Mutational analysis of a nanobody designed against a PemK/MazF family toxin

The target was a type II toxin-antitoxin system PemK/MazF family toxin from Euryarchaeota.

Target sequence: MPKQGEIWTAPFPYFDDRGKLTFKIRPTLIVSNDEFNDNALDVIICQISRFEYERILKLPSKMRSKIKIITNNDLDPNTSGKLRNISIIKPYKLFSISKDKLNNYKFIGKLKPKAMSEISLVLKEVFQTENISSQDTP

Starting nanobody, numbered sequentially along the chain: QVQLQESGGGLVQAGGSLRLSCAASGTILSGNISGWYRQAPGKEREFVATIFDPEDTNYADSVKGRFTISRDNAKNTVYLQMNSLKPEDTAVYYCAVLGRSNPNFHYWGQGTQVTVSS

The two are predicted to dock like this:
Amino acid sequence: MPKQGEIWTAPFPYFDDRGKLTFKIRPTLIVSNDEFNDNALDVIICQISRFEYERILKLPSKMRSKIKIITNNDLDPNTSGKLRNISIIKPYKLFSISKDKLNNYKFIGKLKPKAMSEISLVLKEVFQTENISSQDTP
Amino acid sequence: QVQLQESGGGLVQAGGSLRLSCAASGTILSGNISGWYRQAPGKEREFVATIFDPEDTNYADSVKGRFTISRDNAKNTVYLQMNSLKPEDTAVYYCAVLGRSNPNFHYWGQGTQVTVSS
């Protein structure tokens, strides 16, 4: 049963230089919570890519604050293999994949709770208008 | 303010070795991402190596097995050990730091020349 904070290899979509939708197998982070994961046919994943200094600098400064840089120190040592590279999580690059399909791919590891919480905060920022806290429910 | 000071460059014969150092002031290198980049005349600056921790390093394919990046936290200094040097390694080598928690925090050193003669 895939859980929030787990990293799995999975086919992740991108548009090639001709504008054609294609898929590349890469590390992905499960960002959907476990209530959703336990009851849905799908989980929601986000992109993980290799750290590249100059690619980060090409991002607008507001987008640089939305990526998260992770290393093997961010993985739970009791349940995890290794990332090959210093890596970037782009929480806003989302895809929905069926649990049956995900099970055909490789489990890599699980983020420590602190690292996962930082990802969840970015998702909250991206999906909410800021400064409208009076509309929050208990 | 943050300053990055490279040293250890120079002239060396092909097959030789050099060790570059980058001493930082105004920031702590541990907890951030340090790296080495190089630029040959008339070429774009290219990635050489990056370190966060000893177990978390990246290398360019052209230097794997020949170059080693490391950091001394007590000296707040990052190193590049360059072995089996080739004329193609001739360039100005730059140290860089990027904030792990805030990538808008980023700085470059002024560079040190490495020249490899055949």
């Amino acid at each position: 049963m895939p859980k929030q904070g787990e990293i799995w290899t999975a086919p992740f979509p991108y548009f090639d230089d001709r504008g054609k939708l294609t898929f590349k197998i890469r590390p992905t982070l499960i960002v959907s919570n476990d209530e959703f994961n336990d009851n849905a046919l799908d989980v929601i994943i986000c992109q993980i890519s290799r750290f590249e200094y100059e690619r980060i600098l090409k991002l607008p400064s507001k987008m640089r604050s939305k990526i998260k840089i992770i290393t093997n120190n961010d993985l739970d040592p009791n349940t995890s293999g290794k990332l090959r590279n210093i890596s970037i999580i782009k929480p806003y690059k989302l895809f929905s994949i069926s649990k049956d399909k995900l099970n055909n791919y490789k489990f890599i590891g699980k983020l420590k709770p602190k690292a996962m919480s930082e990802i969840s905060l970015v998702l909250k920022e991206v999906f909410q208008t800021e400064n409208i806290s009076s509309q929050d429910t208990p | 303010q943050v300053q990055l000071q490279e040293s250890g460059g120079g002239l060396v014969q092909a097959g030789g070795s050099l060790r570059l150092s980058c001493a930082a002031s105004g920031t702590i290198l541990s907890g951030n991402i340090s790296g080495w980049y190089r630029q040959a005349p008339g070429k774009e600056r290219e990635f050489v190596a990056t370190i966060f921790d000893p177990e978390d390093t990246n290398y360019a394919d052209s230097v794997k097995g020949r170059f080693t990046i490391s950091r001394d936290n007590a000296k707040n200094t990052v190193y590049l050990q360059m072995n089996s040097l080739k004329p193609e390694d001739t360039a100005v080598y730059y140290c860089a730091v990027l904030g792990r928690s805030n990538p808008n925090f980023h700085y470059w050193g002024q560079g040190t020349q490495v020249t490899v003669s055949s």

All structures and effects described here were computed, not measured, and come from evaluating predicted complexes at their binding interface.

The first mutant, His106Asp in the nanobody's CDR3, ranked far worse than the starting design. The histidine had packed against target Leu57, whereas the mutant yielded no reliable model of the complex. A short, charged side chain was probably a poor partner for that hydrophobic surface.

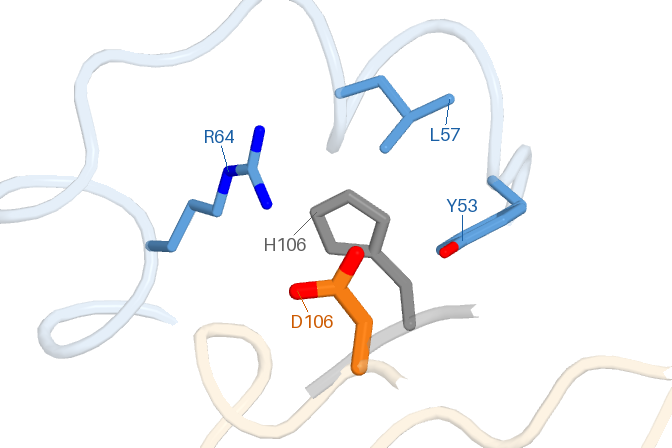
His106Asp near target Tyr53, Leu57 and Arg64, with the old side chain in gray, the new one in orange and target residues in blue. Dashes in these pictures mark polar contacts in a single prediction; only those that persist from model to model count as bonds in the text.

Ile33Tyr+Tyr107His also ranked much lower. Ile33 in CDR1 had rested on target Phe51 and Ile69, while Tyr107 in CDR3 only grazed target Tyr53. The mutant could not be placed with confidence. A bulky ring at position 33 may have crowded the hydrophobic patch, although the mutations were not tested separately.

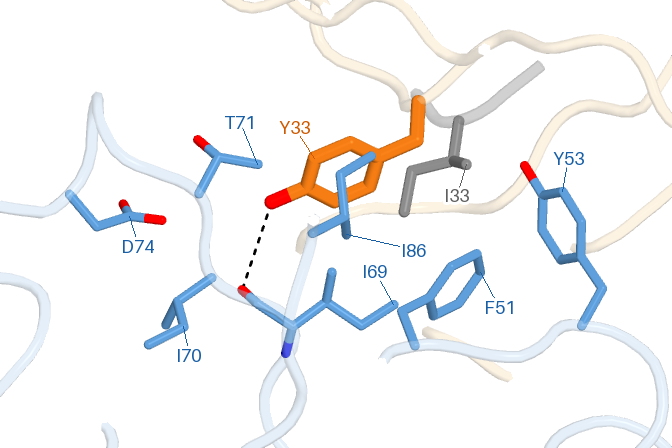
Ile33Tyr among target Phe51, Tyr53, Ile69 and Ile86.

Ala96Gln+His106Met underperformed in silico. In CDR3, Gln96 packed against target Tyr53 as alanine had, and Met106 lay against target Tyr53 and Arg64 instead of Leu57. The backbone hydrogen bond from nanobody Val97 to target Tyr53 disappeared, suggesting that the new side chains disturbed the fit around this ring.

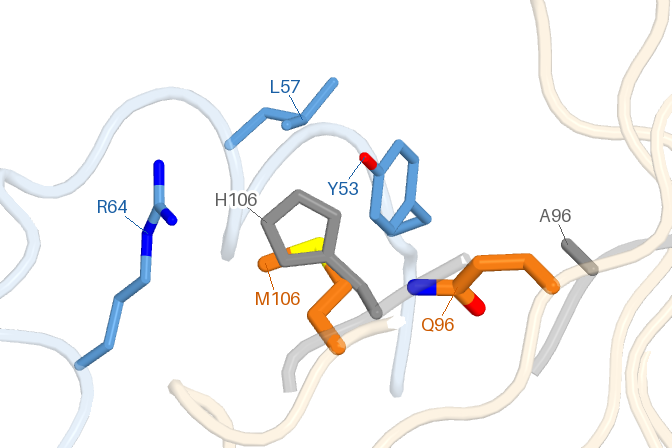
Ala96Gln+His106Met beside target Tyr53, Leu57 and Arg64.

Leu98Thr ranked higher than the starting design and became the incumbent, the best design so far and the parent of subsequent mutants. Like leucine, the threonine packed against target Phe51 and Tyr53. Elsewhere in CDR3, Pro103 gained contact with target Ile67 and His106 with target Tyr53, while Val97 lost its hydrogen bond and Arg100 lost its contacts with target Ile69. The smaller, branched side chain may have let the loop settle more favorably without giving up the aromatic surface.

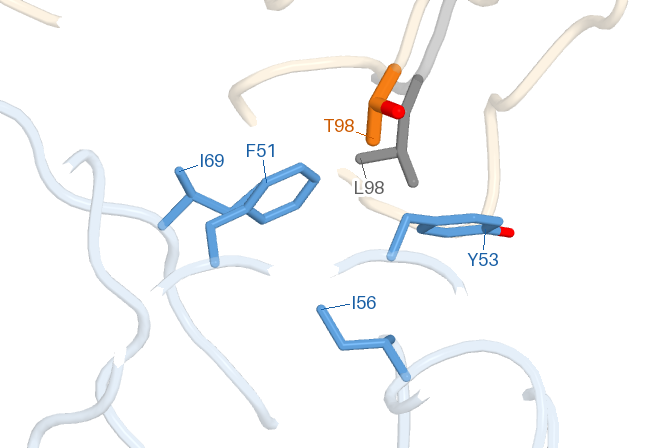
Leu98Thr near target Phe51, Tyr53, Ile56 and Ile69.

Phe52Val+Thr98Ser ranked far below the incumbent. Phe52 in CDR2 had covered target Thr71, and Thr98 had met target Phe51 and Tyr53. No dependable binding mode was predicted for the mutant. Both mutations removed nonpolar surface, and either could have been responsible.

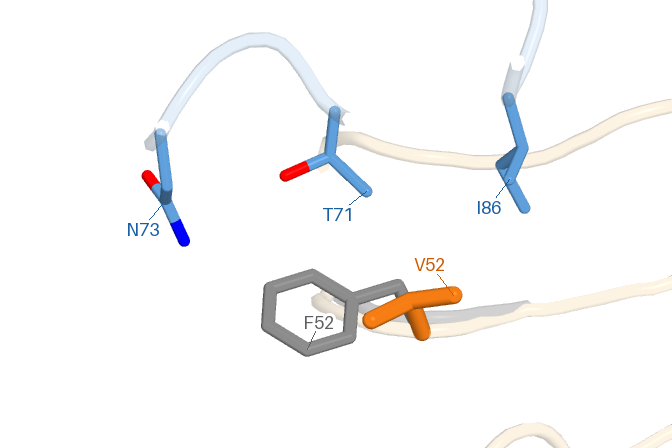
Phe52Val beside target Thr71, Asn73 and Ile86.

Asp56Ser, in CDR2, ranked worse. The aspartate had hydrogen-bonded to the backbone and side chain of target Asn72 and packed against target Thr71, Asn72 and Ile86. Serine kept only the Thr71 contact, so its shorter side chain apparently could not replace the carboxylate as a hydrogen-bond acceptor.

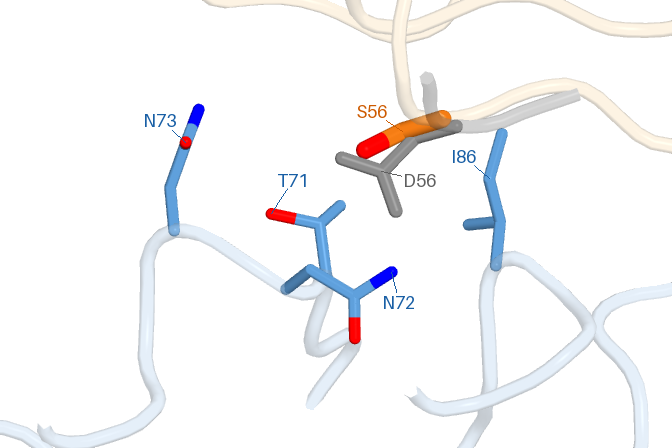
Asp56Ser with target Thr71, Asn72, Asn73 and Ile86.

Pro103Val ranked level with the incumbent and was not retained. Proline had packed against target Ile67 and Ile69 and made a backbone hydrogen bond to target Tyr53. Valine lost that bond but extended the packing to target Ile56 and Arg64, while nanobody Asn104 lost its hydrogen bond to the target Ser61 backbone. The gains and losses appeared to cancel.

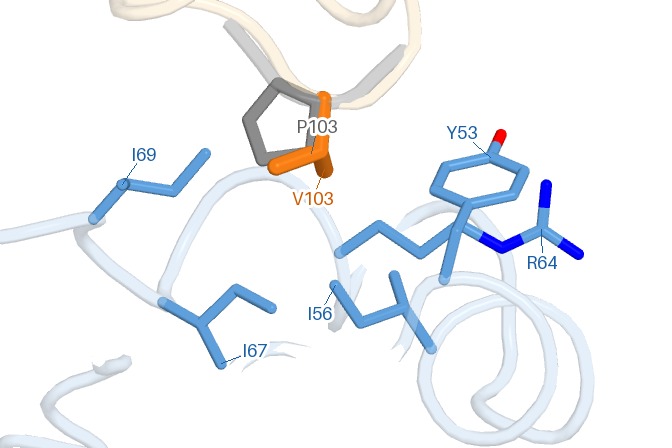
Pro103Val among target Tyr53, Ile56, Arg64, Ile67 and Ile69.

Ile33Lys+Asp56Gly underperformed by a wide margin in silico, and its position on the target was uncertain. The pair put a charge where Ile33 had packed against target Phe51, Ile69 and Ile86, and removed the side chain that bonded to target Asn72. Either change could plausibly have disrupted the interface.

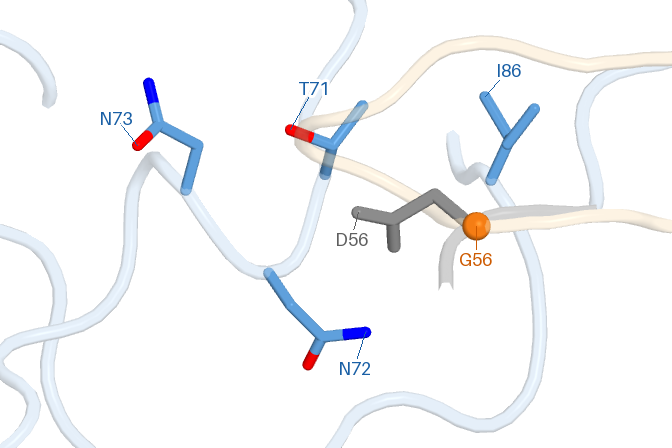
Asp56Gly, overlaid on the earlier design's pose, near target Thr71, Asn72 and Ile86.

Thr57Ile+Tyr59Met outperformed the incumbent in silico and replaced it. Both CDR2 positions were peripheral. Thr57 had brushed target Arg84, Asn85 and Ile86, and Ile57 remained in slight contact with Arg84 and Ile86. Met59 merely skimmed target Arg50, to which Tyr59 had made a backbone hydrogen bond. Nanobody Asn104 gained packing against target Arg64, but nanobody Lys64 approached the like-charged target Arg84. These contacts did not clearly explain the improvement.

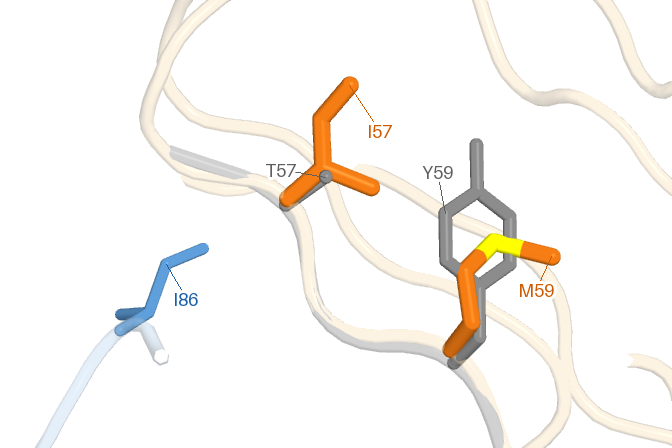
Thr57Ile+Tyr59Met near target Ile86.

Asp53Lys left the ranking essentially unchanged, and the incumbent stood. Lysine hydrogen-bonded to target Asn73 as aspartate had, although the salt bridge between nanobody Glu55 and target Lys82 was lost. Tolerance of a charge reversal suggested that this CDR2 position made few demands on its side chain.

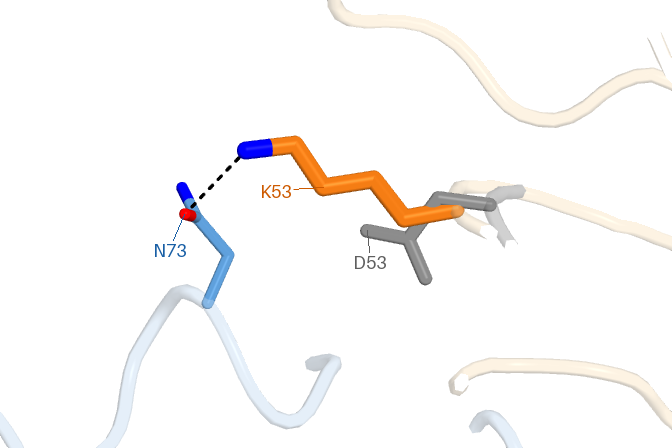
Asp53Lys beside target Asn73.

Ile57Tyr+Thr98Leu ranked lower. Tyr57 only grazed target Ile86, while the restored Leu98 packed against target Phe51, Tyr53 and Ile56, and nanobody Arg100 regained target Ile69. However, nanobody Ile33 lost contact with target Ile86, and nanobody Asn58 with target Arg50. The result agreed with the earlier preference for threonine at position 98, though Tyr57 may have contributed.

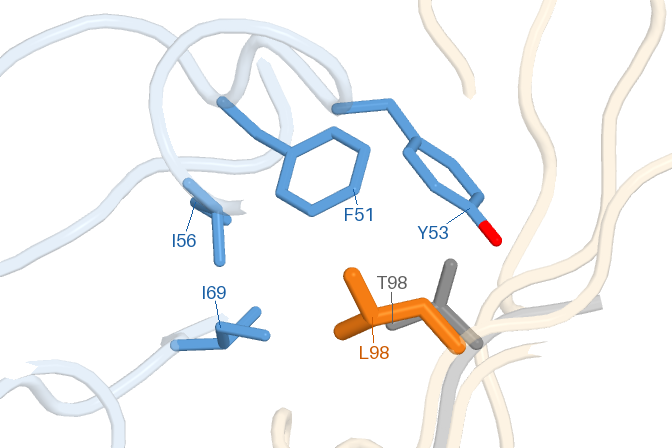
Thr98Leu near target Phe51, Tyr53, Ile56 and Ile69.

Asn58Asp, in CDR2, ranked far worse. Asparagine had hydrogen-bonded to the backbone of target Phe51 and Ile86 and packed against target Arg50, Asn85 and Ile86. Aspartate formed a salt bridge with Arg50 and still touched Asn85, but the backbone bonds were lost, as was the salt bridge from nanobody Glu55. An amide can both donate and accept hydrogen bonds, whereas a carboxylate only accepts, and the new charge pair apparently did not compensate.

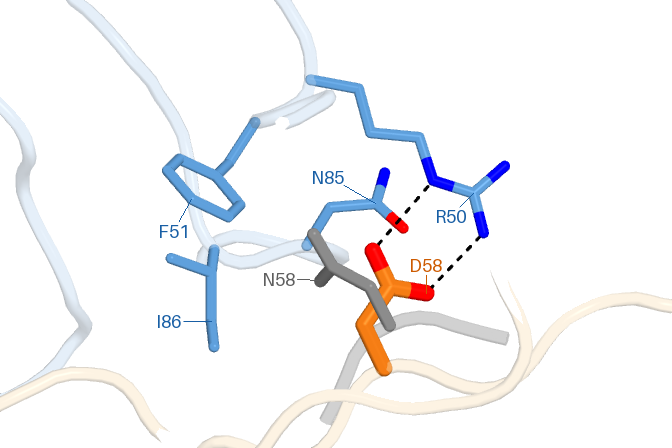
Asn58Asp among target Arg50, Phe51, Asn85 and Ile86.

Pro103Asp fell below the incumbent in rank. Proline had packed against target Ile67 and made a backbone hydrogen bond to target Tyr53, but aspartate held no stable contact. Nanobody Asn58, Thr98 and Arg100 also lost contacts, with target Arg50, Tyr53 and Thr71 respectively. Since valine had been tolerated, the position seemed to need nonpolar character more than proline itself.

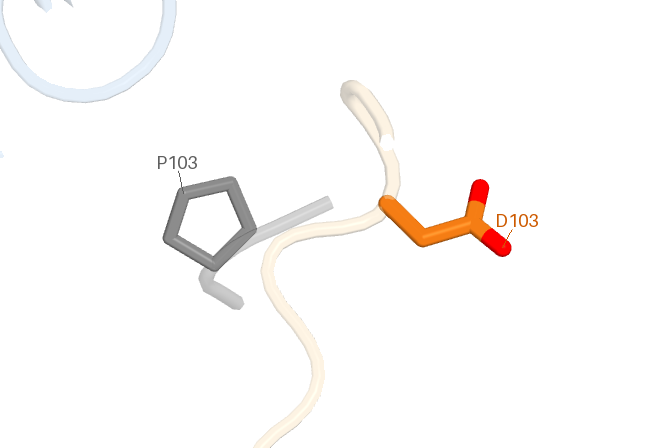
Pro103Asp, with the earlier nanobody overlaid on the new pose and no target residue close enough to be drawn.

Asp56Ser+Asn58Asp ranked much lower. Ser56 again lost the hydrogen bonds to target Asn72, and Asp58 again traded its backbone bonds for a salt bridge with target Arg50. Framework Tyr37 also lost contact with target Glu54. Each mutation had been unfavorable alone, and moving the negative charge along CDR2 provided no rescue.

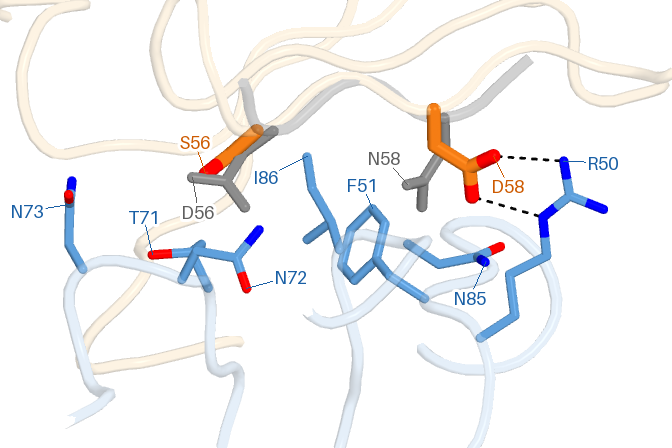
Asp56Ser+Asn58Asp near target Arg50, Phe51, Asn72 and Ile86.

Ile33Leu+Asn58Gln underperformed the incumbent in silico. Leu33 kept target Ile69 and Ile86 but lost Phe51, as did nanobody Thr98. Gln58 packed against target Phe51 and still bonded to its backbone, but no longer engaged target Arg50, Asn85 or Ile86. Both mutations were conservative, suggesting that side-chain shape or length mattered at one or both sites.

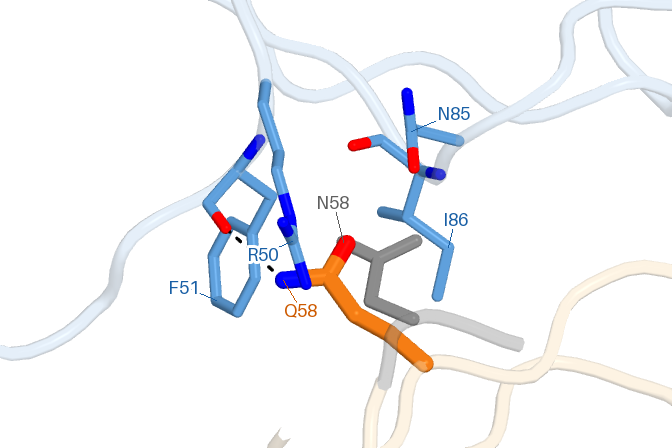
Asn58Gln among target Arg50, Phe51, Asn85 and Ile86.

Asn58Lys ranked far worse and gave no trustworthy model of the complex. A long, positive side chain was unlikely to reproduce the amide's bonds to the target Phe51 and Ile86 backbone, and it may also have been repelled by target Arg50.

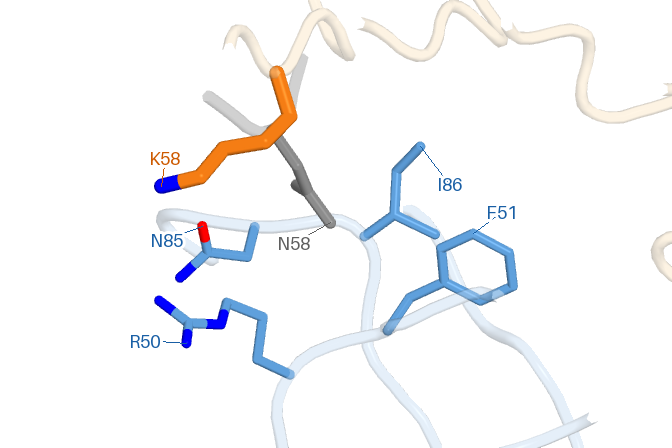
Asn58Lys beside target Arg50, Phe51, Asn85 and Ile86.

Asp53Ser+Arg100Lys ranked better and became the incumbent. Ser53 gave up the hydrogen bond to target Asn73 and had no steady partner. Arg100 had hydrogen-bonded to target Thr71 and formed a salt bridge with target Asp74. Lys100 preserved the salt bridge, bonded instead to the target Ile69 backbone, and packed against Ile69 and Thr71, while nanobody Pro103 lost target Ile67. A closer fit of the slimmer lysine was a plausible explanation, but no mutant isolated it.

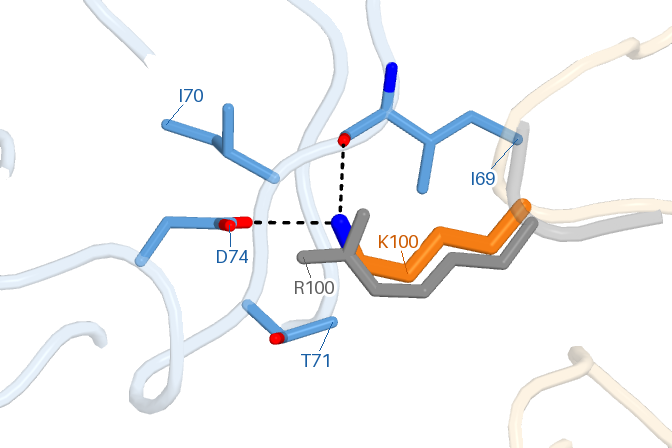
Arg100Lys with target Ile69, Ile70, Thr71 and Asp74.

Phe52Met+Asp56Gly ranked far lower. Methionine packed against target Thr71 and Ile86 as phenylalanine had, but Gly56 lost the hydrogen bonds to target Asn72 and scarcely reached Ile86. Nanobody Lys100 also lost its packing against target Thr71. The result was consistent with the importance of Asp56, although a cost from Met52 could not be excluded.

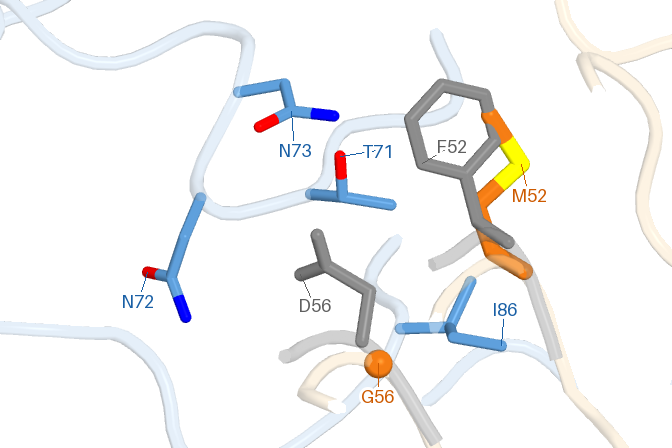
Phe52Met+Asp56Gly near target Thr71, Asn72, Asn73 and Ile86.

The best design overall carried Asp53Ser+Thr57Ile+Tyr59Met+Leu98Thr+Arg100Lys. It ranked far better than the starting nanobody, and its interface was predicted with confidence.

Final nanobody sequence: QVQLQESGGGLVQAGGSLRLSCAASGTILSGNISGWYRQAPGKEREFVATIFSPEDINMADSVKGRFTISRDNAKNTVYLQMNSLKPEDTAVYYCAVTGKSNPNFHYWGQGTQVTVSS

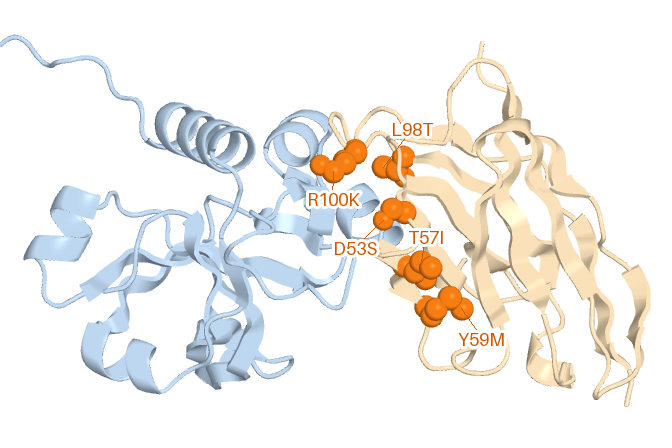
The final complex, with the target in pale blue, the nanobody in pale orange and side chains that differ from the start as orange spheres.

Overall, the predictions favored a binder that combined precise CDR2 hydrogen bonds with compact packing. The clearest preferences were a short amide, Asn58, facing the backbone of target Phe51 and Ile86, and a carboxylate, Asp56, facing target Asn72. The target surface formed by Phe51, Tyr53, Ile69, Thr71 and Ile86 was best covered by nanobody Ile33, Phe52, Thr98 and a small nonpolar residue at 103, although positions 33 and 52 were changed only in pairs. Nanobody Tyr37 and His106 added packing against target Tyr53, and Lys100 supplied a positive charge for target Asp74. Nanobody position 53 tolerated varied polar residues, and the peripheral Ile57 and Met59 were favored together. The predictions argued against shortening Asp56, replacing Asn58 even to gain a salt bridge, and placing a negative charge at 103 or 106.